Binder mutations against nicotinamide-nucleotide adenylyltransferase

The target is nicotinamide-nucleotide adenylyltransferase from Boreoeutheria: MNPRTPPVYNRRHPFSPQRYRPNRSTPVAQTRAHLQHSSPQQMQIRIHQILHAVECPTLGSVLGGTVRSNERSAHPPWSSQSGKRDPQQIGRVAAAASVNVPDKMKSRIPVVLLACGSFNPITNMHLRLFEVARDHLHQTGRYRVIGGIISPVNDNYGKKDLVAARHRVAMARLALQTSDWIQVDPWESEQVQWTETVKVLRHHHSELLRSLPWKEGLDQGKVDSPGPAAVPELKLLCGADVLKTFQTPNLWKDKHIQEIVEKFGLVCVDRAGHDPKGYILGSPILQRYQDNIHLAREPVQNEISATYIRRALGQGQSVKYLLPDAVIAYIKEHNLYTSPGEE

The starting minibinder is: GESEEMRLYKEQFKANAKSLLKAANELSKKGKIDERILRMFFQAWLDTGDDMMEMAKEEFDEEEVDDLDDFFYEVSDEVFDSLFRFYARSQQ

This is the structural model for those sequences.
């Protein structure tokens, strides 16, 4: 389900409290003054800083921030799930025509997966979404998934029974304690207004560029070539229900749909009850970029969902073994999903 | 119609891109762009763009800010592609 439906997109919020509003004697003249003061000067200052850094090549970075900017949560030491030891994955490639394989074990494209959602609460099926998508992309032989991002929606999304983002983020962090490649990022939930999915994608793409992952290894006694400055591709991970919503009139801007599928790409993990190929063929935009839309299927069909979990908790039923134990404990500690008196 | 204020913002985005890419091109010709310098170029572009978007939020309504943000990202595609090209050339 796409948590980013356009109804909020069409609203106007002119009432943000703003301490200062510019004097509006002439709108164009005021805009010109702002742009002449701030933006060109800032760009020239930043260019000057870069030129200075070229003249002083290493000393300013020795204090340690630079070497580790990309090492943390997105790429643990054993980033591949090679622990799954699936011999069909490797054996099929070797058996299928190893002499003529065009992608002969060449360097794979690094990918980060982004899933936007309510996560109200996060469930094991949300975690399965990432595992199924990674397996699928690895099977193509083209990609190497190096990280995953769970992005909880803002409280102002307007969905019924949405508990506060601070709880949803905390539960997601607890659910991910055992994951070595998926992290929670609260940026979307911390925005003042509800944020469209394409803008969340743009944000994380920019953050990847700021942190530009590169190899600093010293294999063979020399600095390992950083290779091309390979920016990971950022792909949107969703269920088939999201793909269906692209065809709903006025729910999405067409140019935003195109940006998602053309620039970023989509991994759609399907469960029974949908026809994702039909959704693609029924949309000229999706059909044009269908090579960037990856259709995967959850192999273990089940009915676990956040909606079911909230209903079960509201009826006083156990959700043991449907959620991670730490998430269940958090729900009980904070009295979530159980009654109108919930705090 | 696009307002004159919006046109001024869009023109300034393009001007900032040209200034940044000119500097990157000159360093690239000298072989002076490594990964650290490439990252600084990305940061300079993104930070300046973020500053402009913050100013725009004080001046325009949500629809206008959304349109400007879309434009910023379109220009950013050209900037990113050019910076990667300049980096690759600098490594030869």
């Amino acid at each position: 389900m796409n948590p980013r439906t356009p109804p909020v997109y069409n609203r106007r919020h002119p009432f943000s409290p703003q301490r200062y509003r510019p004097n509006r004697s002439t709108p164009v003249a005021q805009t010109r003054a702002h742009l002449q003061h701030s933006s060109p000067q800032q760009m020239q200052i930043r260019i000057h800083q870069i030129l200075h850094a070229v003249e002083c090549p290493t000393l300013g970075s020795v204090l340690g921030g630079t070497v580790r900017s990309n090492e943390r949560s997105a790429h643990p030491p054993w980033s591949s799930q090679s622990g799954k030891r699936d011999p069909q994955q490797i054996g099929r490639v070797a058996a299928a025509a190893s002499v003529n394989v065009p992608d002969k074990m060449k360097s794979r494209i690094p990918v980060v997966l982004l899933a936007c959602g309510s996560f109200n609460p996060i469930t094991n099926m949300h975690l399965r979404l990432f595992e199924v998508a990674r397996d699928h992309l690895h099977q193509t032989g083209r990609y190497r998934v190096i990280g995953g991002i769970i992005s909880p929606v803002n409280d102002n999304y307007g969905k019924k029974d949405l508990v506060a983002a601070r709880h949803r983020v905390a539960m997601a962090r607890l659910a991910l304690q055992t994951s070595d490649w998926i992290q929670v990022d609260p940026w979307e939930s911390e925005q003042v207004q509800w944020t469209e999915t394409v803008k969340v994608l743009r944000h994380h793409h920019s953050e990847l560029l700021r942190s530009l992952p590169w190899k600093e290894g010293l294999d063979q006694g020399k600095v390992d070539s950083p290779g091309p400055a390979a920016v990971p591709e950022l792909k949107l991970l969703c269920g088939a229900d999201v793909l269906k919503t692209f065809q709903t009139p006025n729910l999405w801007k067409d140019k935003h749909i195109q940006e998602i599928v053309e620039k970023f790409g989509l991994v759609c993990v399907d469960r029974a009850g949908h026809d994702p190929k039909g959704y693609i063929l029924g949309s000229p935009i999706l059909q044009r970029y269908q090579d960037n839309i990856h259709l995967a299927r959850e192999p273990v069909q089940n009915e676990i969902s956040a909606t079911y979990i909230r209903r079960a908790l509201g009826q006083g039923q156990s959700v043991k073994y449907l959620l991670p134990d730490a998430v269940i404990a958090y729900i009980k500690e904070h009295n979530l999903y159980t009654s109108p008196g919930e705090e | 119609g696009e307002s004159e204020e919006m046109r001024l913002y869009k023109e300034q985005f393009k001007a900032n891109a040209k200034s940044l890419l000119k500097a990157a091109n000159e360093l690239s010709k000298k072989g002076k762009i490594d990964e650290r310098i490439l990252r600084m170029f990305f940061q300079a572009w993104l930070d300046t763009g973020d500053d402009m978007m913050e100013m725009a939020k004080e001046e325009f309504d949500e629809e206008e800010v959304d349109d400007l943000d879309d434009f910023f990202y379109e220009v950013s595609d050209e900037v990113f592609d050019s910076l990667f090209r300049f980096y690759a050339r600098s490594q030869q």

Every structure and outcome here is computed, and no binding has been measured.

What does Q43S do to the starting design, where the binder's Gln43, in helix 2, only grazes the target's Arg210? The design comes out ahead in the prediction and becomes the template. Ser43 touches Arg210 just as lightly, so the contacts leave the gain unexplained.

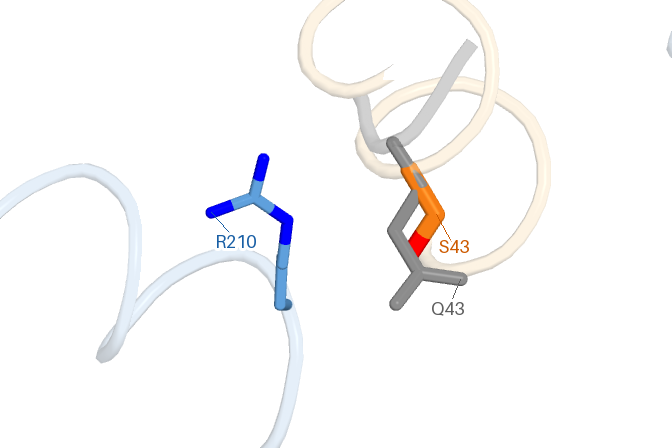
Q43S beside the target's Arg210, with the old side chain gray, the new one orange and target residues blue. Dashes in these pictures mark polar contacts in a single prediction; the description keeps to bonds found in a majority of the models.

In helix 1, the binder's Leu8 rests against the target's Thr31 and Arg32, so how does L8I fare? It scores level with the template, which stays. Ile8 keeps only Arg32, while the binder's Glu59 picks up the target's Thr26. Either greasy side chain seems adequate here.

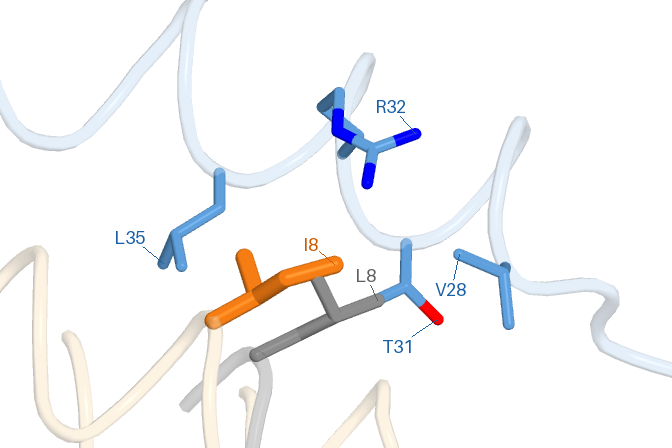
L8I with the target's Val28, Thr31, Arg32 and Leu35.

What happens with D47E, M52L and E58K together in helix 2? Asp47 forms a salt bridge with the target's Arg210, Met52 lies against its Ser39, and Glu58 has no steady partner. This design falls behind in the prediction. Leu52 keeps Ser39 and Lys58 brushes the target's Asn23, but Glu47 switches to the target's Arg46, which loses its hydrogen bond from the binder's Thr48. The longer acid may upset this polar network, though no mutation is isolated.

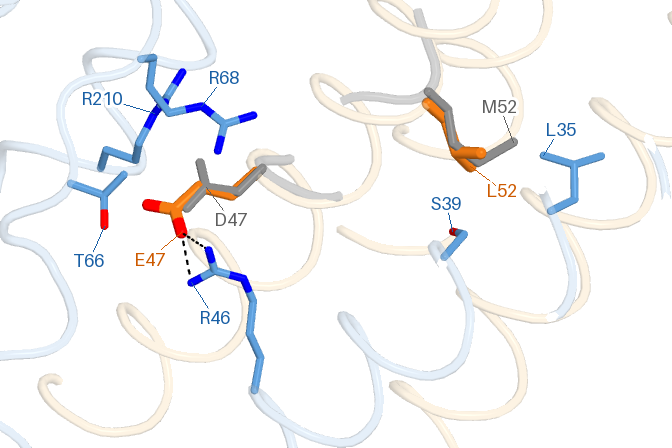
D47E and M52L, with target residues including Ser39, Arg46 and Arg210.

The binder's Asn16, in helix 1, hydrogen-bonds to the target's Ser39 and touches its Met43, so what follows from N16D? The prediction is about unchanged, and the template stays. Asp16 keeps both contacts, probably because it is similar in shape and can also accept a hydrogen bond.

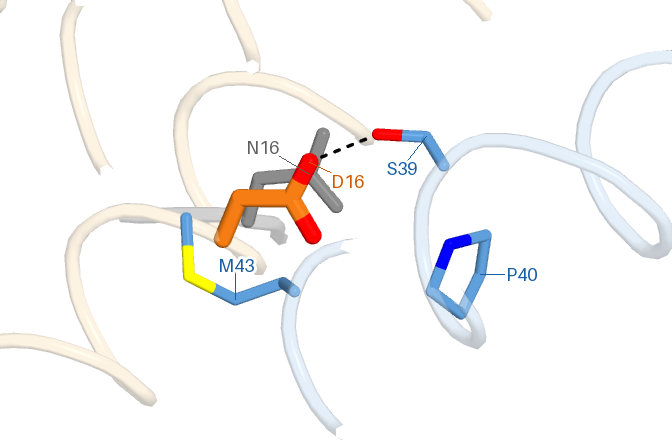
N16D with the target's Ser39, Pro40 and Met43.

How does E74W fare in helix 3, where the binder's Glu74 lightly touches the target's Lys255? It scores below the template. Trp74 finds no steady partner, and the binder's Asp77 stops lying against the target's Lys263. An acid probably suits this lysine-rich patch better than a bulky, uncharged ring.

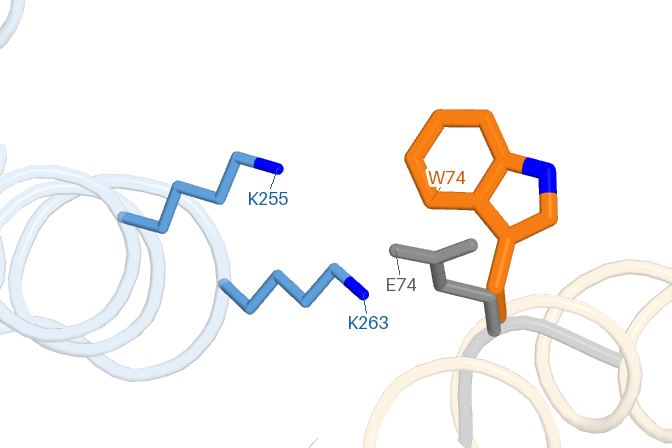
E74W with the target's Lys255 and Lys263.

What about W45L, in helix 2, where the binder's Trp45 just brushes the target's Met43? The design ties with the template and is not kept. Leu45 brushes the same methionine, suggesting that the large ring contributes little to the interface.

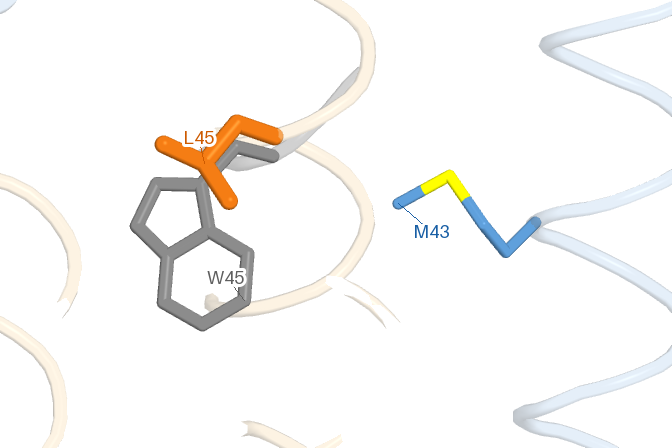
W45L near the target's Met43.

The binder's Ser19, in helix 1, skims the target's Met43, Gln44 and Ile47, so what does S19D bring? The prediction hardly moves, and the template stays. Asp19 gains a hydrogen bond to Gln44, but the cost of pulling water off a charged group may cancel the benefit.

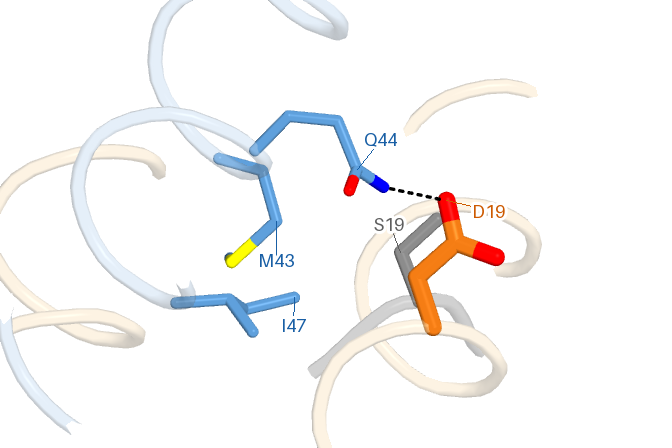
S19D with the target's Met43, Gln44 and Ile47.

How do E35L, E59D and D69E fare together? In helix 2, Glu35 lies against the target's Trp214 and Lys215 and hydrogen-bonds to the Trp214 backbone, while Glu59 hydrogen-bonds to the target's Thr31. In helix 3, Asp69 pairs with the target's Lys199 and Arg202. The design scores above the template and replaces it, carrying all three mutations forward with Q43S. Leu35 nestles against the target's Trp214 and Ala230, and the binder's Leu38 and Phe42 gain contact with the target's Leu212. Asp59 makes only faint contacts, and Glu69 keeps only Lys199. Better hydrophobic packing around Leu35 is a plausible cause, but the credit belongs to the set.

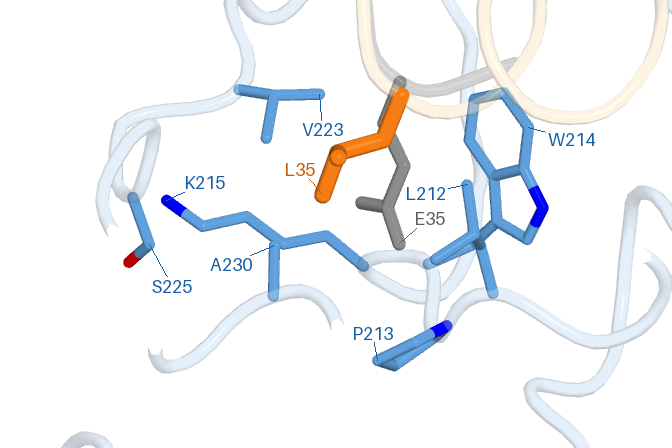
E35L, with target residues including Leu212, Trp214, Lys215 and Ala230.

What if N16D is combined with F42K and D67L? Asn16 still contacts the target's Ser39 and Met43, Phe42 in helix 2 covers its Leu209 and Leu212, and Asp67 in helix 3 pairs with its Lys253. The design comes out far behind in the prediction. Asp16 keeps its contacts, but Lys42 merely grazes Leu209, Leu67 has no steady partner, and the binder's Leu38 and Arg39 lose packing with Leu212. Since N16D alone was neutral earlier, suspicion falls on the charge placed beside leucines, the lost salt bridge, or both.

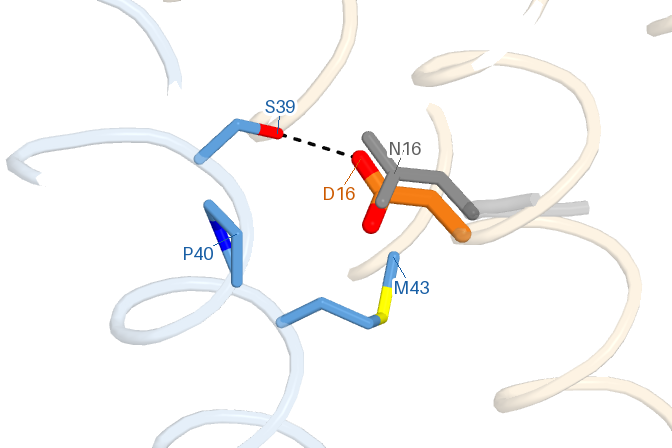
N16D with the target's Ser39, Pro40 and Met43.

The binder's Ala44, in helix 2, sits against the target's Arg46, so how does A44D turn out? It scores below the template. Asp44 touches the arginine without forming a salt bridge, and the binder's Leu38 loses the target's Leu212. With the target's Met43, Ile47 and Ile50 nearby, the site is probably too greasy for an unpaired charge.

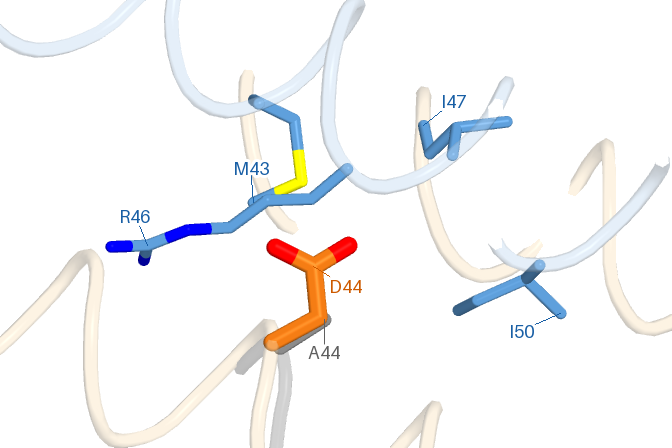
A44D with the target's Met43, Arg46, Ile47 and Ile50.

What comes of L35P, F42L and D47E, all in helix 2? Leu35 contacts the target's Trp214 and Ala230, Phe42 its Leu209 and Leu212, and Asp47 its Arg210. The prediction puts this design far below the template. Pro35 has no steady contact, Leu42 reaches only Leu209, and Glu47 again switches to the target's Arg46. The binder's Arg36 also loses its hydrogen bond to the backbone of the target's Ala53. Proline may disturb the helix and leucine covers less surface than phenylalanine, but the effects cannot be separated.

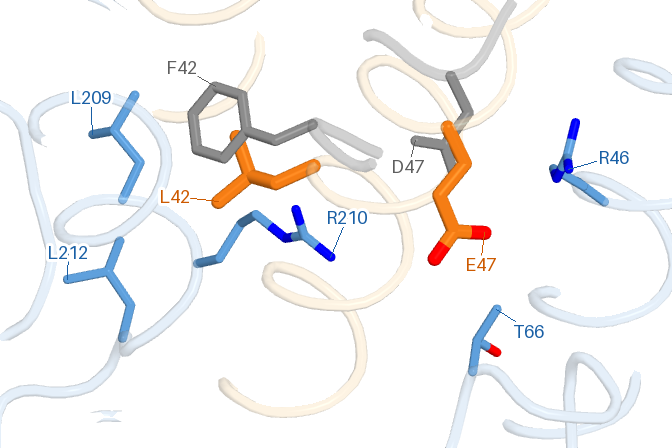
D47E and F42L, with target residues including Arg46, Leu209, Arg210 and Leu212.

How does a design with D51E, D61S and F80Y compare? Asp51 in helix 2 pairs with the target's Arg46, Asp61 in a loop skims its Tyr20 and Arg21, and Phe80 in helix 3 rests on its His205 and Leu209. It comes out about even, leaving the template in place. Glu51 and Tyr80 preserve the old contacts, while Ser61 has no steady partner. Keeping the charge and the ring appears to be enough.

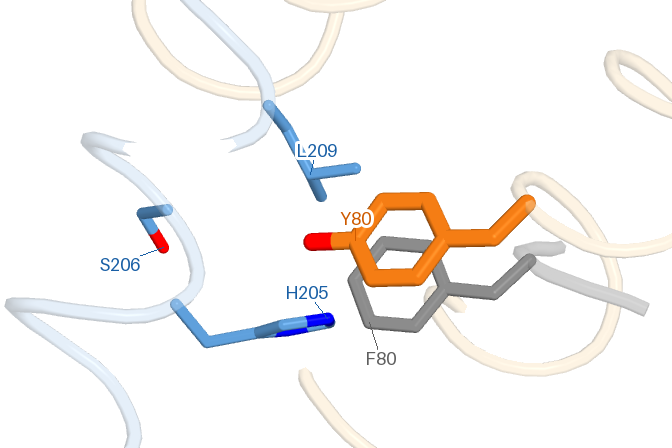
F80Y with the target's His205, Ser206 and Leu209.

What does R39H do in helix 2? The binder's Arg39 stretches along the target's Arg210, Ser211, Leu212 and Trp214 and hydrogen-bonds to the Leu212 backbone. The design scores far below the template. His39 bonds to the backbone of the target's Leu209 instead and touches Arg210, Trp214 and Lys215. The binder's Arg36 and Ile37 lose their hold on the target's Ala53, and its Leu38 loses Leu212. Arginine's reach probably helps seat this whole stretch of helix.

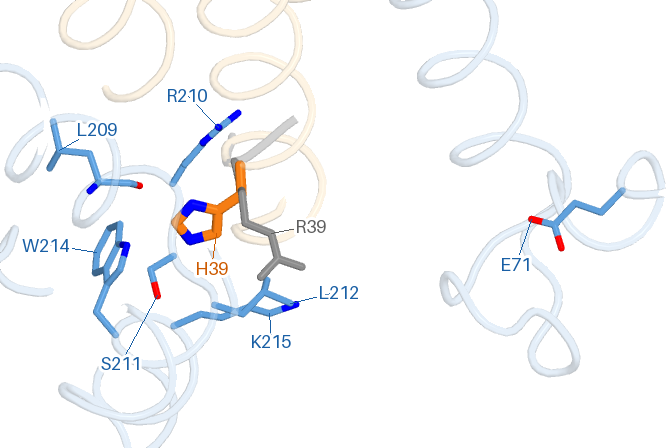
R39H, with target residues including Leu209, Arg210, Leu212 and Trp214.

In helix 3, the binder's Glu64 has no steady target partner, so what does E64L change? The design scores about the same and is not carried forward. Leu64 finds no partner either, so the position probably matters little to the interface.

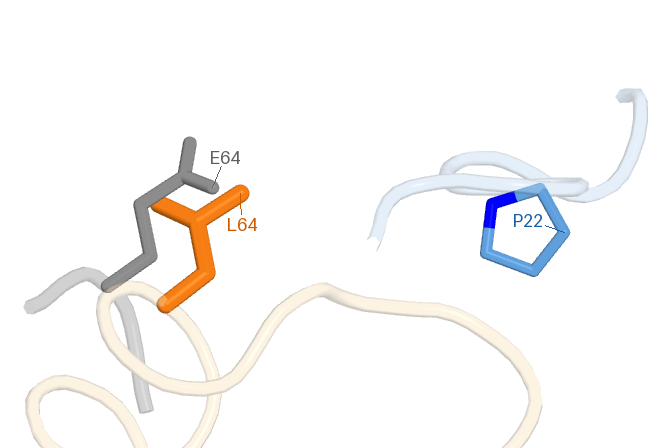
E64L with the target's Pro22.

How do K32R, L35E and E69Q fare together? Lys32, in a loop, touches the target's Val54, Leu35 contacts its Trp214 and Ala230, and Glu69 pairs with its Lys199. The design comes out behind in the prediction. Arg32 adds a hydrogen bond to the Val54 backbone and a salt bridge to the target's Glu55. Glu35 pairs with the target's Lys215 but leaves Trp214, as does the binder's Arg39, and Gln69 touches Lys199 without a salt bridge. The new polar contacts apparently fail to repay the losses, which fits a preference for Leu35 without proving it.

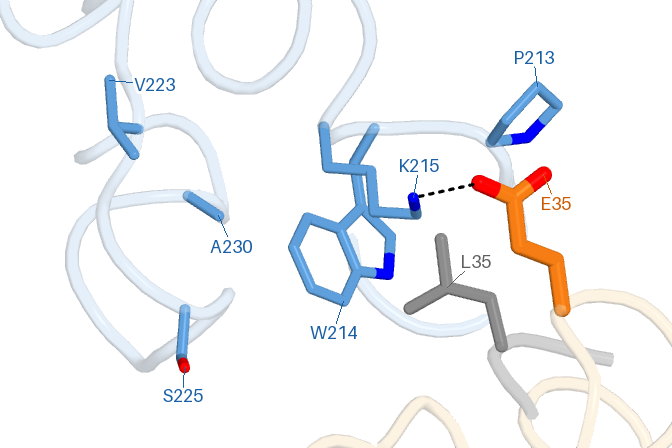
L35E, with target residues including Trp214, Lys215 and Ala230.

What about L27Y, F41Y and M52S? Leu27 in helix 1 lies against the target's Leu51 and Val54, while in helix 2 Phe41 meets its Ile50 and Met52 its Ser39. This design scores below the template. Both tyrosines contact Leu51, giving up Val54 and Ile50, and Ser52 hydrogen-bonds to the target's Ser38. The binder's Asn16 also loses its contacts. Added hydroxyls may suit this hydrophobic face poorly, though no single mutation can be blamed.

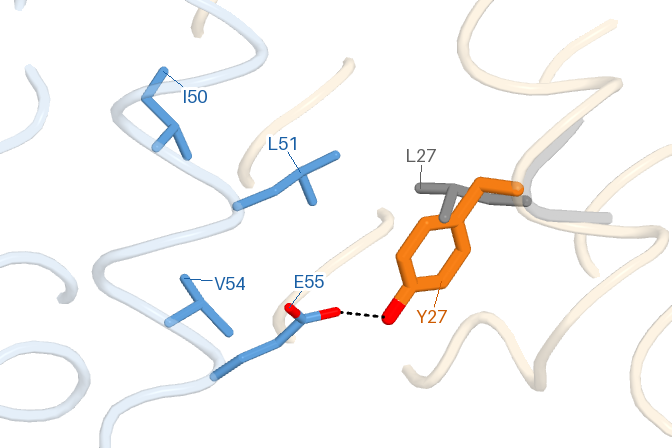
L27Y with the target's Ile50, Leu51, Val54 and Glu55.

The binder's Ile37, in helix 2, fits against the target's Ala53 and Val54, so how does I37M do? It falls behind the template in the prediction. Met37 keeps only Val54, and the binder shifts on the target, its Arg36 losing the hydrogen bond to Ala53 and its Phe42 losing the target's Leu212. Compact, branched isoleucine probably fits here better than flexible methionine.

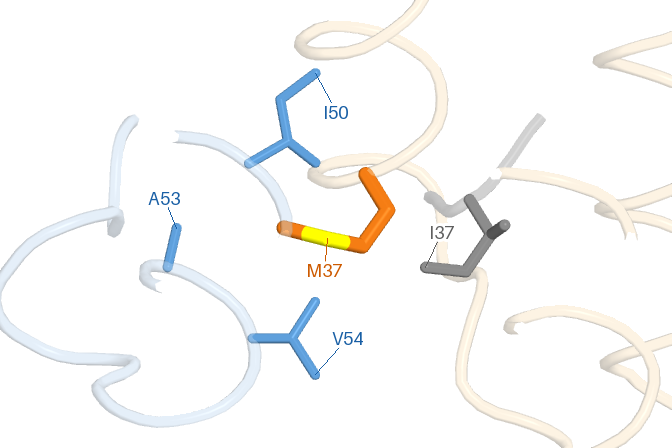
I37M with the target's Ile50, Ala53 and Val54.

The best design overall carries Q43S, E35L, E59D and D69E, and it scores far above the start, with a confidently predicted interface. Its sequence is: GESEEMRLYKEQFKANAKSLLKAANELSKKGKIDLRILRMFFSAWLDTGDDMMEMAKEDFDEEEVDDLEDFFYEVSDEVFDSLFRFYARSQQ

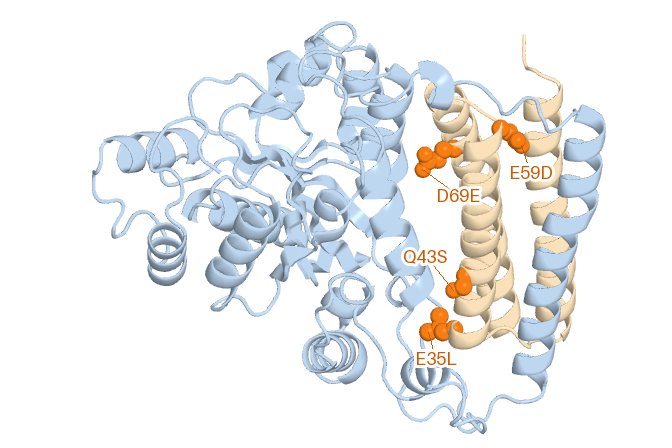
The final complex, with the target pale blue, the binder pale orange and side chains that differ from the start as orange spheres.

The predictions favor a binder anchored by helix 2. The clearest single-mutation evidence supports long Arg39 along the target's Arg210 to Trp214, branched Ile37 against its Ala53 and Val54, and small, uncharged Ala44 beside its Arg46. They also prefer serine to glutamine at binder position 43. Combined mutations suggest keeping hydrophobic Leu35 on the target's Trp214, Phe42 on its Leu209 and Leu212, and Leu27 and Phe41 on the face formed by its Ile50, Leu51 and Val54.

Around these anchors, the predictions favor acids facing the target's basic residues: Asp47 at Arg210, an acid at binder position 51 for Arg46, and Asp67, Glu69 and Glu74 at Lys253, Lys199 and Lys255, though only Glu74 is tested alone. Binder positions 8, 16, 19, 45 and 64 tolerate the substitutions tried. The changes to avoid are a shorter side chain at 39, methionine at 37, aspartate at 44 and tryptophan at 74, and, less certainly, charge on the hydrophobic anchors, proline at 35 and a longer acid at 47.